The target is a heavy metal-associated domain-containing protein from Lactobacillales.

Target sequence: MMNEVNSSHKWLLEGIDCANCAAKVERGVASIPGVTESNVNFMTKTLRFEVSDEQENLTLANIQEKLTSWNQTLL

Starting nanobody sequence: EVQLVESGGGLVQAGGSLRLSCVASGIAISLSSLAWYRQPPGNERDWVATIARGLIVYADSVKGRFTVSRDNAKNTLYLQMNSLEPEDTATYYCWDYRNRIWGQGTLVTVSS

The predicted pose of the binder on its target:
């Protein structure tokens, strides 16, 4: 039985066209409180991350808002 | 000033498709960060997808079945929903991150 401390998420990213942009997303998501792992696969356009169950809804909302602030600075 | 109006909801059979619209006024869709959310009956509001200029992000639960697009000439955001399941039954809302405005919602009911 898997531990219930963390939950795993996979989100599809459209519009990421460079490896540096993918790396910025990966590091930015990793910096958000409650995120325990963060990986962006540039080839599959997939963001994977793990979140603590205690603050999952807040953390997911923070990630979503962080991504909107980066659309102008992902270059 | 800023308004978001959802439409296109209705009753659809499982396996069917439906396209929702969110018409904006007071903002330009092309310059805006927007989201689709849904609230199933008796449940919490769930995030579906976010669009921010050239970036679109989808929740895992709708991956491959739902597509976000926009028509800048009509100032309208779309949600194309395919392969609908009864679990997709919800009131669907669009949300504007900058102005923190919800639309009034459009009800989608998926019957078996």

Nothing here rests on measurement; every structure and every effect on binding is predicted.

## Step 1: A52L

A52L enlarges the binder's Ala52 (numbering is sequential along each chain), a CDR2 residue that rests against the target's Thr68. With A52L, the binder is expected to bind less tightly, and the substitution is dropped. The variant has no reliable modelled position on the target; leucine may need more room than the helix around Thr68 allows.

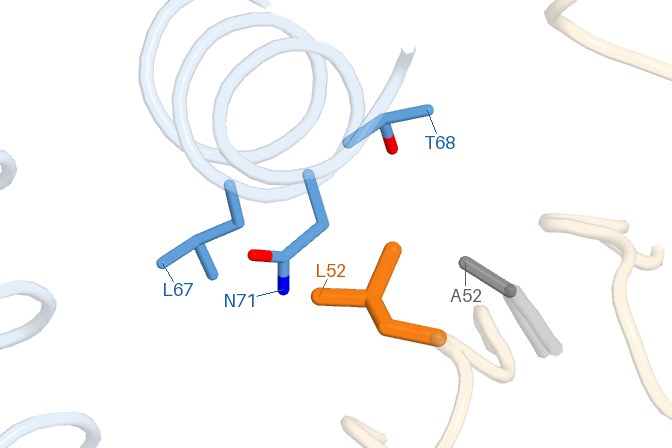
A52L near target Leu67, Thr68 and Asn71, with the old side chain gray, the new one orange and target residues blue. Only one of the repeated predictions is pictured each time, with dashes for its possible hydrogen bonds; the discussion ignores those that don't recur across predictions.

## Step 2: L55F

L55F puts an aromatic ring in place of CDR2 Leu55, which touches the target's Leu13 and Ile16. The binder with L55F is predicted to underperform the starting design, so leucine stays. The ring's contacts cannot be assigned. Greater hydrophobic surface, with the rest of the binder unchanged, appears insufficient.

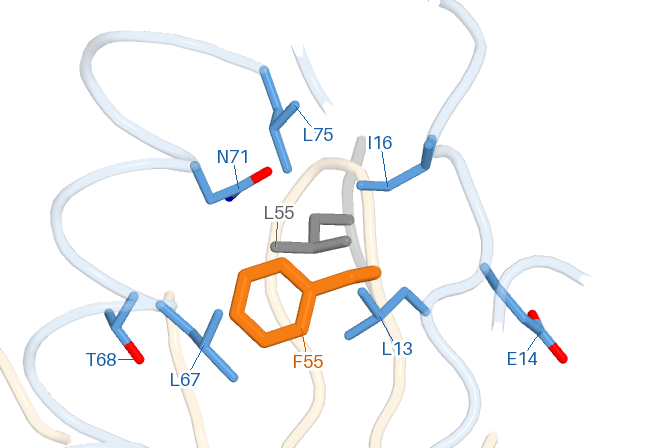
L55F among target Leu13, Ile16, Leu67 and Asn71.

## Step 3: V57Y/Y97H

V57Y/Y97H changes CDR2 Val57, nestled against target Trp11, Leu13 and Leu67, and CDR3 Tyr97, which lies on target Glu65 and Thr68. Introduced into the starting design, the pair produces a predicted loss in binding and is set aside. The complex is too uncertain to interpret. Tyrosine may overfill valine's space, or histidine may cover the helix less well.

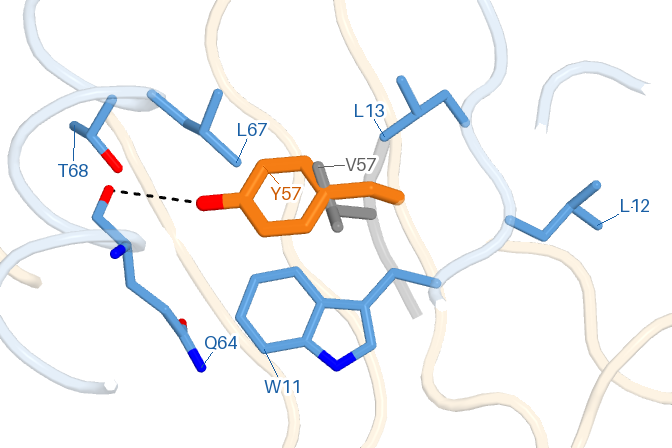
V57Y beside target Trp11, Leu13 and Leu67.

## Step 4: A52L/R53E/L55N

A52L/R53E/L55N alters CDR2 where Ala52 meets target Thr68, Arg53 meets target Asn71, and Leu55 meets target Leu13 and Ile16. The variant is predicted to bind less avidly than the starting design and is not kept. No dependable binding mode emerges. A polar amide may suit the hydrophobic patch poorly, although A52L is already unfavorable alone.

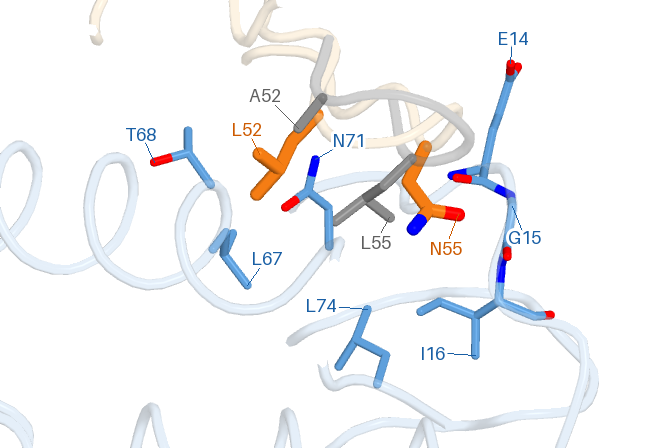
L55N and A52L, laid onto the earlier design's pose, near target Ile16, Leu67, Thr68 and Asn71.

## Step 5: V57T

V57T swaps a methyl group for a hydroxyl on binder Val57, which faces target Trp11, Leu13 and Leu67. In this mutant, predicted binding is diminished, and valine remains. The new contacts are unresolved. Since threonine has nearly valine's shape, the likely cost is burying a polar group among nonpolar side chains.

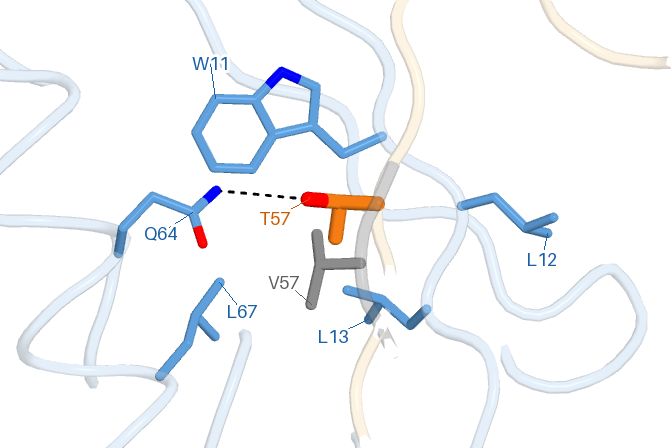
V57T facing target Trp11, Leu13 and Leu67.

## Step 6: S33D/A52L/G54N

S33D/A52L/G54N replaces CDR1 Ser33 and CDR2 Ala52, both against target Thr68, and CDR2 Gly54, which grazes target Glu14 and Gly15. Applied to this binder, the combination is predicted to be detrimental, and it is discarded. Its placement is uncertain. Crowding around Thr68 is plausible, but the presence of A52L obscures what the other substitutions do.

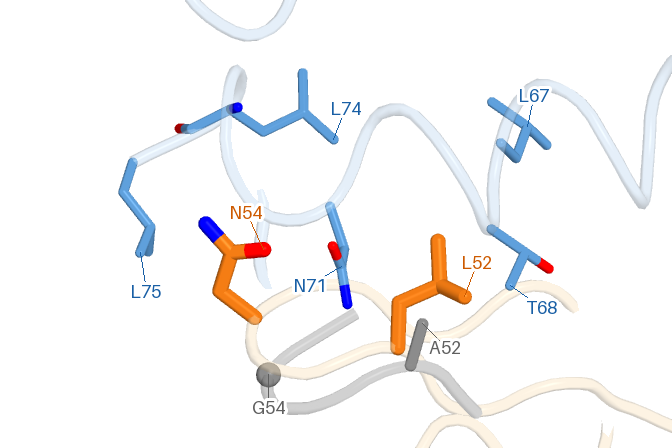
A52L and G54N near target Thr68, Asn71 and Leu74.

## Step 7: L31T

L31T changes CDR1 Leu31, which has no persistent contact with the target. With L31T, the binder is expected to bind about as tightly, and the starting design is retained. Threonine forms no lasting contact either, which probably explains why the exchange matters so little in this setting.

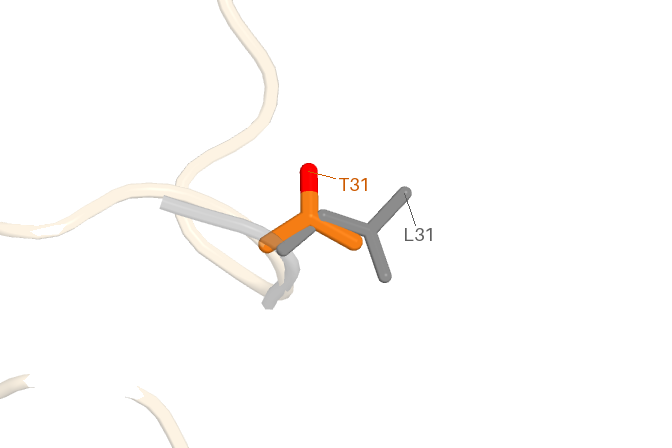
L31T, with no target residue near enough to be drawn.

## Step 8: I56S

I56S shortens CDR2 Ile56, whose backbone hydrogen-bonds to the backbone of target Glu14. The binder with I56S is predicted to fall behind the starting design, so isoleucine stays. The modelling leaves its orientation unsettled. Serine has the same backbone groups but is less inclined to form a strand, so it may hold them less firmly in place.

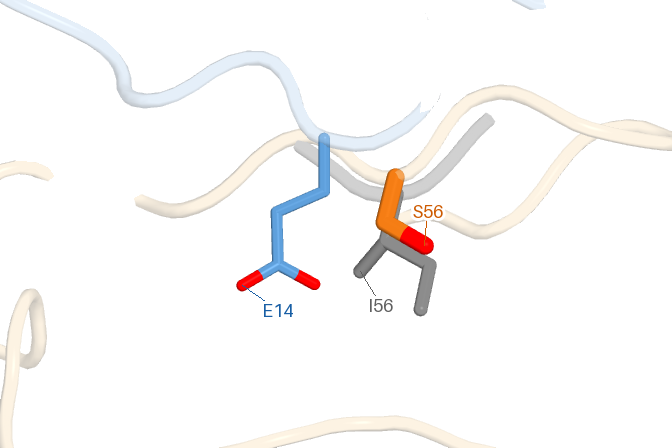
I56S beside target Glu14.

## Step 9: R53W/I56V/V57M

R53W/I56V/V57M changes three CDR2 residues: Arg53 against target Asn71, Ile56 paired with the backbone of target Glu14, and Val57 against target Trp11, Leu13 and Leu67. Introduced together, they produce a computed loss in binding and are dropped. No trustworthy contacts are available. The longer methionine may fit valine's site poorly, but either companion could also contribute.

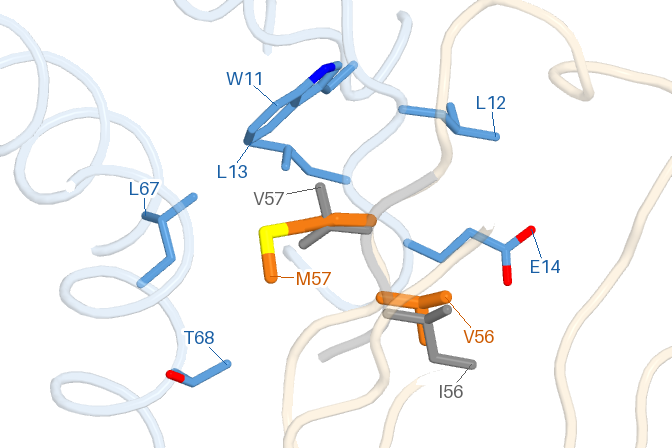
V57M and I56V near target Trp11, Leu13, Glu14 and Leu67.

## Step 10: T50L

T50L lengthens CDR2 Thr50, which only brushes target Thr68. The T50L variant is predicted to bind far more avidly than the starting design and becomes the best design so far. Leu50 lies against both Gln64 and Thr68, one turn apart on the target helix. Its longer, nonpolar side chain probably fills a gap in this version of the interface.

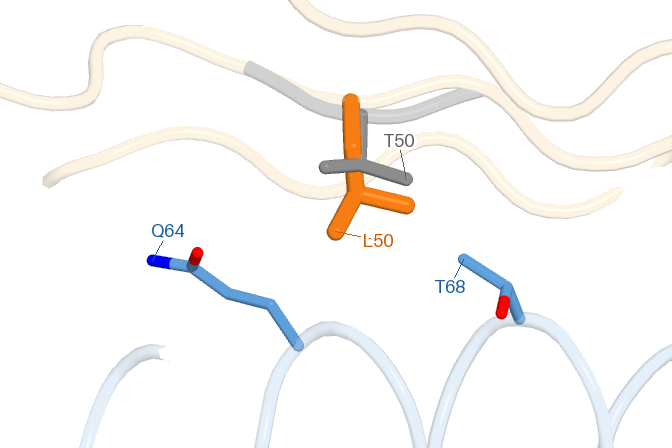
T50L beside target Gln64 and Thr68.

## Step 11: A52W/R53Y/L55W

A52W/R53Y/L55W adds large aromatics to CDR2 of the T50L design. There, Ala52 touches target Thr68 and hydrogen-bonds through its backbone to target Asn71, Arg53 meets target Gln72 and Leu75, and Leu55 meets target Ile16, Leu67 and Asn71. In this mutant, predicted binding is greatly diminished, and the substitutions are rejected. No credible complex results, possibly because the combined bulk keeps the loop from seating.

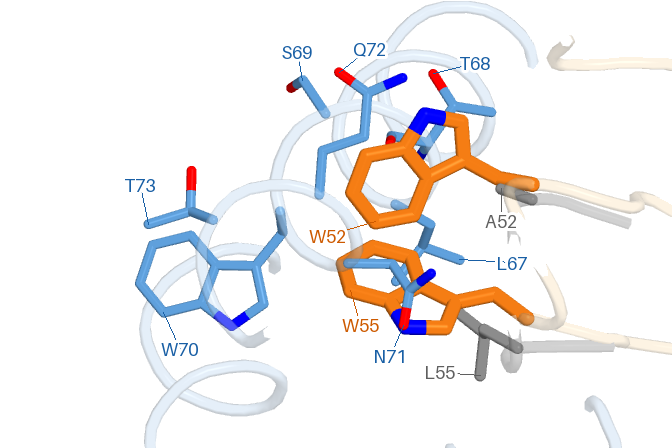
L55W and A52W, laid onto the earlier design's pose, near target Leu67, Thr68, Trp70 and Asn71.

## Step 12: A52L alongside Leu50

A52L is now made in the T50L design, where binder Ala52 contacts target Thr68 and Asn71. Applied to this binder, it is predicted to be detrimental, and alanine stays.

Leu52 reaches target Leu67, Thr68 and Asn71, while binder Ser33 and the Arg53 backbone gain hydrogen bonds to Asn71. However, binder Leu50 trades target Gln64 for Leu67, binder Val57 loses Leu67, and binder Asp60 loses its salt bridge to target Lys10. The larger side chain seems to make local contacts by displacing the rest of the interface.

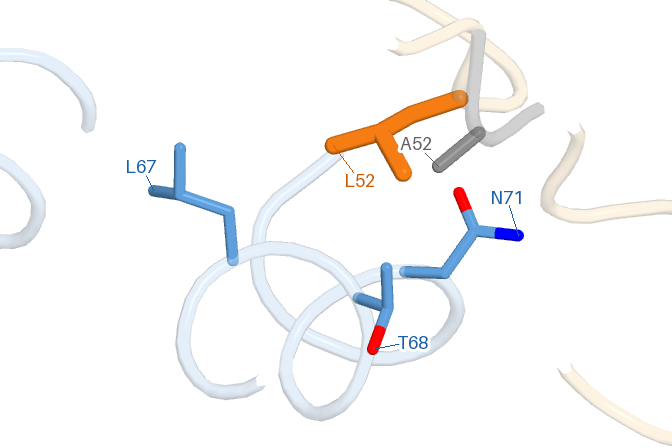
A52L against target Leu67, Thr68 and Asn71.

## Step 13: R53L/Y97S

R53L/Y97S replaces binder Arg53, next to target Gln72 and Leu75, and binder Tyr97, which spans target Gln64, Glu65 and Thr68. With this pair, the binder is expected to bind far less tightly, so the T50L design stands. The variant cannot be placed with confidence. Serine probably leaves much of that helix surface uncovered, though losing arginine may matter too.

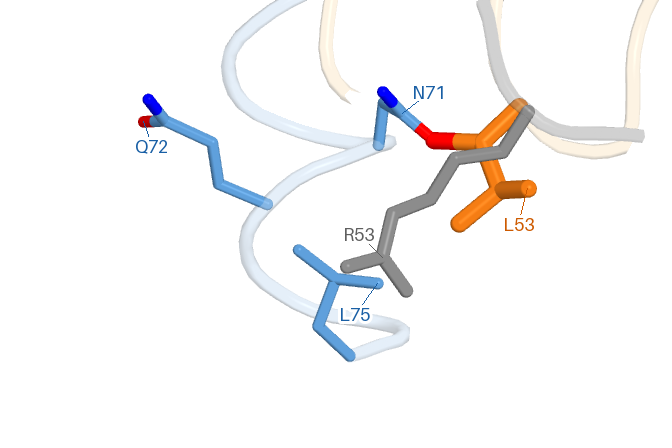
R53L near target Asn71, Gln72 and Leu75.

## Step 14: V57W

V57W puts tryptophan where binder Val57 meets target Trp11, Leu13 and Leu67. The binder with V57W is predicted to underperform the best design so far by a wide margin, and valine is kept. Its bound arrangement is undetermined, but an indole is probably too large for this site between the target's strand and helix.

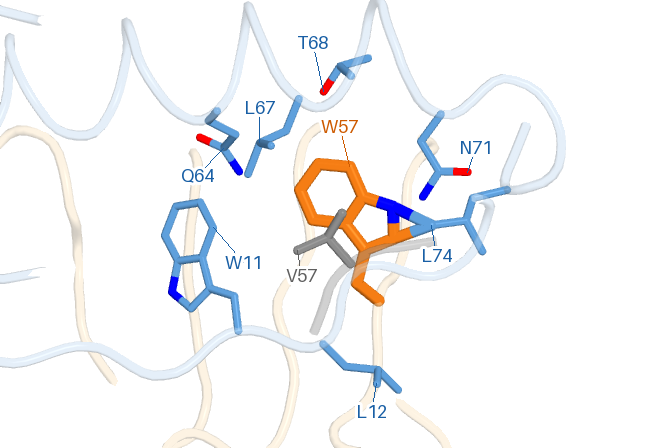
V57W among target Trp11, Gln64, Leu67 and Thr68.

## Step 15: G54H/L55F

G54H/L55F changes binder Gly54, in glancing contact with target Glu14, Gly15, Asn71 and Leu75, and binder Leu55, against target Ile16, Leu67 and Asn71. Introduced into the best design so far, the pair produces a predicted gain in binding and is carried forward with T50L.

His54 meets target Trp70 and Gln72, and Phe55 settles among target Leu13, Gly15, Ile16, Val25, Leu67 and Trp70. This broader burial apparently outweighs the loss of binder Val57's contact with Leu67 and binder Asp60's salt bridge to Lys10. Because L55F alone is unfavorable in step 2, the ring may depend on His54, Leu50 or both.

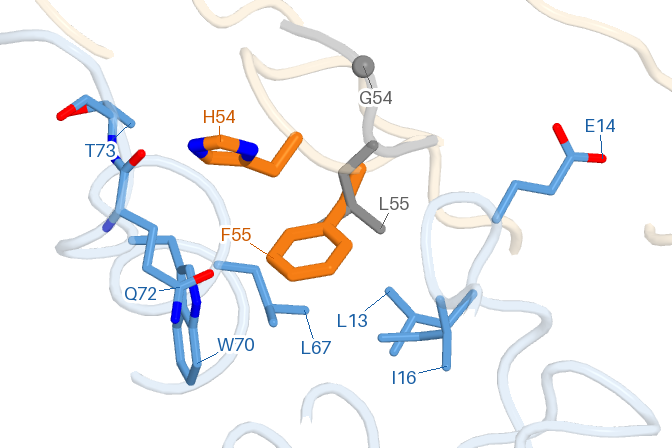
L55F and G54H among target Leu13, Ile16, Leu67, Trp70 and Gln72.

## Step 16: V57I

V57I adds one carbon to binder Val57, which now touches target Trp11 and Leu13. The V57I variant is expected to bind far less avidly than the best design so far and is discarded.

Ile57 keeps the same partners. Elsewhere, binder Ala52, His54 and Phe55 lose target Thr68, Gln72 and Leu13, respectively, while new hydrogen bonds join binder Ser33 and Arg53 to target Asn71, and binder His54 to target Ile16. The added bulk may shift CDR2, but these mixed changes do not explain so large a loss.

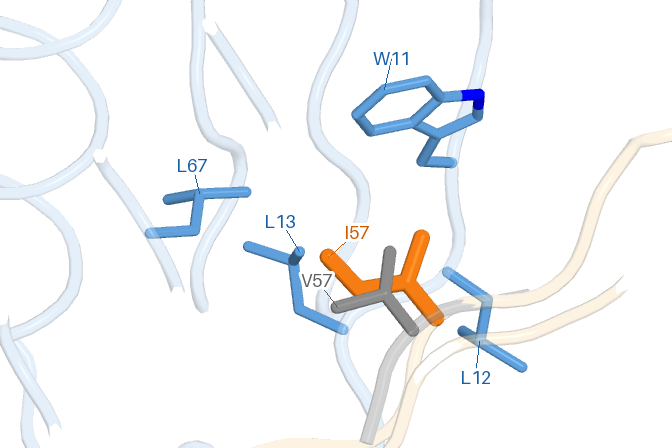
V57I beside target Trp11, Leu13 and Leu67.

## Step 17: L31T/S33G/L50T

L31T/S33G/L50T shrinks three binder residues. Leu31 has no stable target contact, Ser33 touches target Thr68 and hydrogen-bonds to its backbone, and Leu50 lies against target Gln64 and Thr68. In this mutant, predicted binding is enhanced over the best design so far, and all three substitutions are kept.

Thr31 and Arg53 of the binder gain backbone hydrogen bonds to target Gln72. Gly33 only skims target Thr68 and Gln72, Thr50 retains Thr68, and binder Ala52 moves from Thr68 to Asn71 and Gln72. Binder His54 gives up Gln72, and Phe55 gives up target Val25. Smaller side chains may let the helix seat differently, making leucine's reach at position 50 unnecessary, but no single substitution can take the credit.

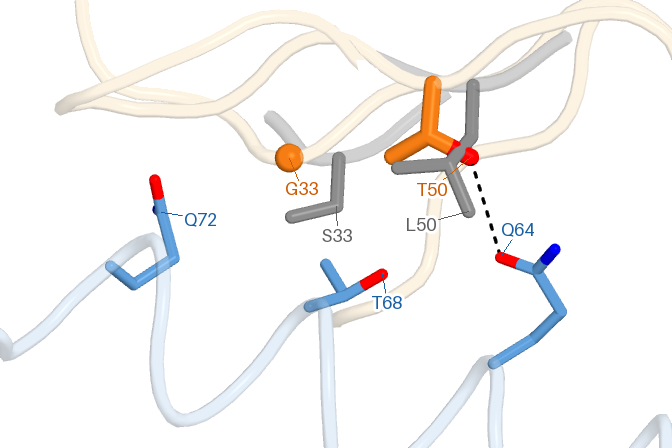
L50T and S33G near target Gln64, Thr68 and Gln72.

## The resulting design

The best design overall comes from step 17 and is predicted to bind far more tightly than the start, with a confidently modelled interface. It carries L31T/S33G/G54H/L55F, with position 50 back at threonine.

Final sequence: EVQLVESGGGLVQAGGSLRLSCVASGIAISTSGLAWYRQPPGNERDWVATIARHFIVYADSVKGRFTVSRDNAKNTLYLQMNSLEPEDTATYYCWDYRNRIWGQGTLVTVSS

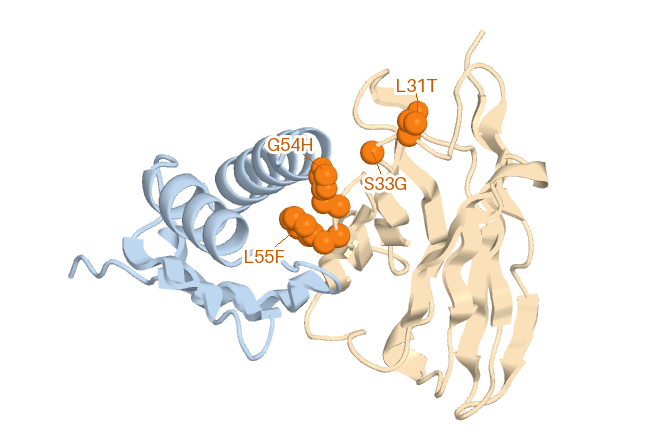
The whole final complex, with the target pale blue, the binder pale orange and side chains that differ from the start as orange spheres.

## What the target wants

The predictions favor a binder that pairs with the target's strand while covering the neighboring helix. Binder Ile56 and Tyr58 make backbone hydrogen bonds to target Glu14 and Leu12, and strand-forming side chains seem appropriate there. Between them, position 57 needs a small hydrophobic side chain against target Trp11, Leu13 and Leu67: valine is favored over threonine, isoleucine and tryptophan, each tried alone.

Binder His54 and Phe55 are favored as a pair, with histidine hydrogen-bonding to target Asn71 and Leu74 and the phenyl ring lying among target Leu13, Ile16, Leu67 and Leu74. Facing the helix, binder position 52 does best as alanine. Position 50 depends on context, favoring leucine in the starting design but accepting threonine alongside Thr31 and Gly33.

The final model also retains binder Trp47 against target Trp11 and Gln64, binder Tyr97 across the helix, and salt bridges from binder Asp60 and Arg100 to target Lys10 and Glu65, though none is tested alone. The predictions argue against added bulk at binder positions 52 and 57, small polar residues at 56 and 57, and several large aromatics at once in CDR2. Every combination replacing Arg53 or Tyr97 also loses predicted binding, so both are best retained.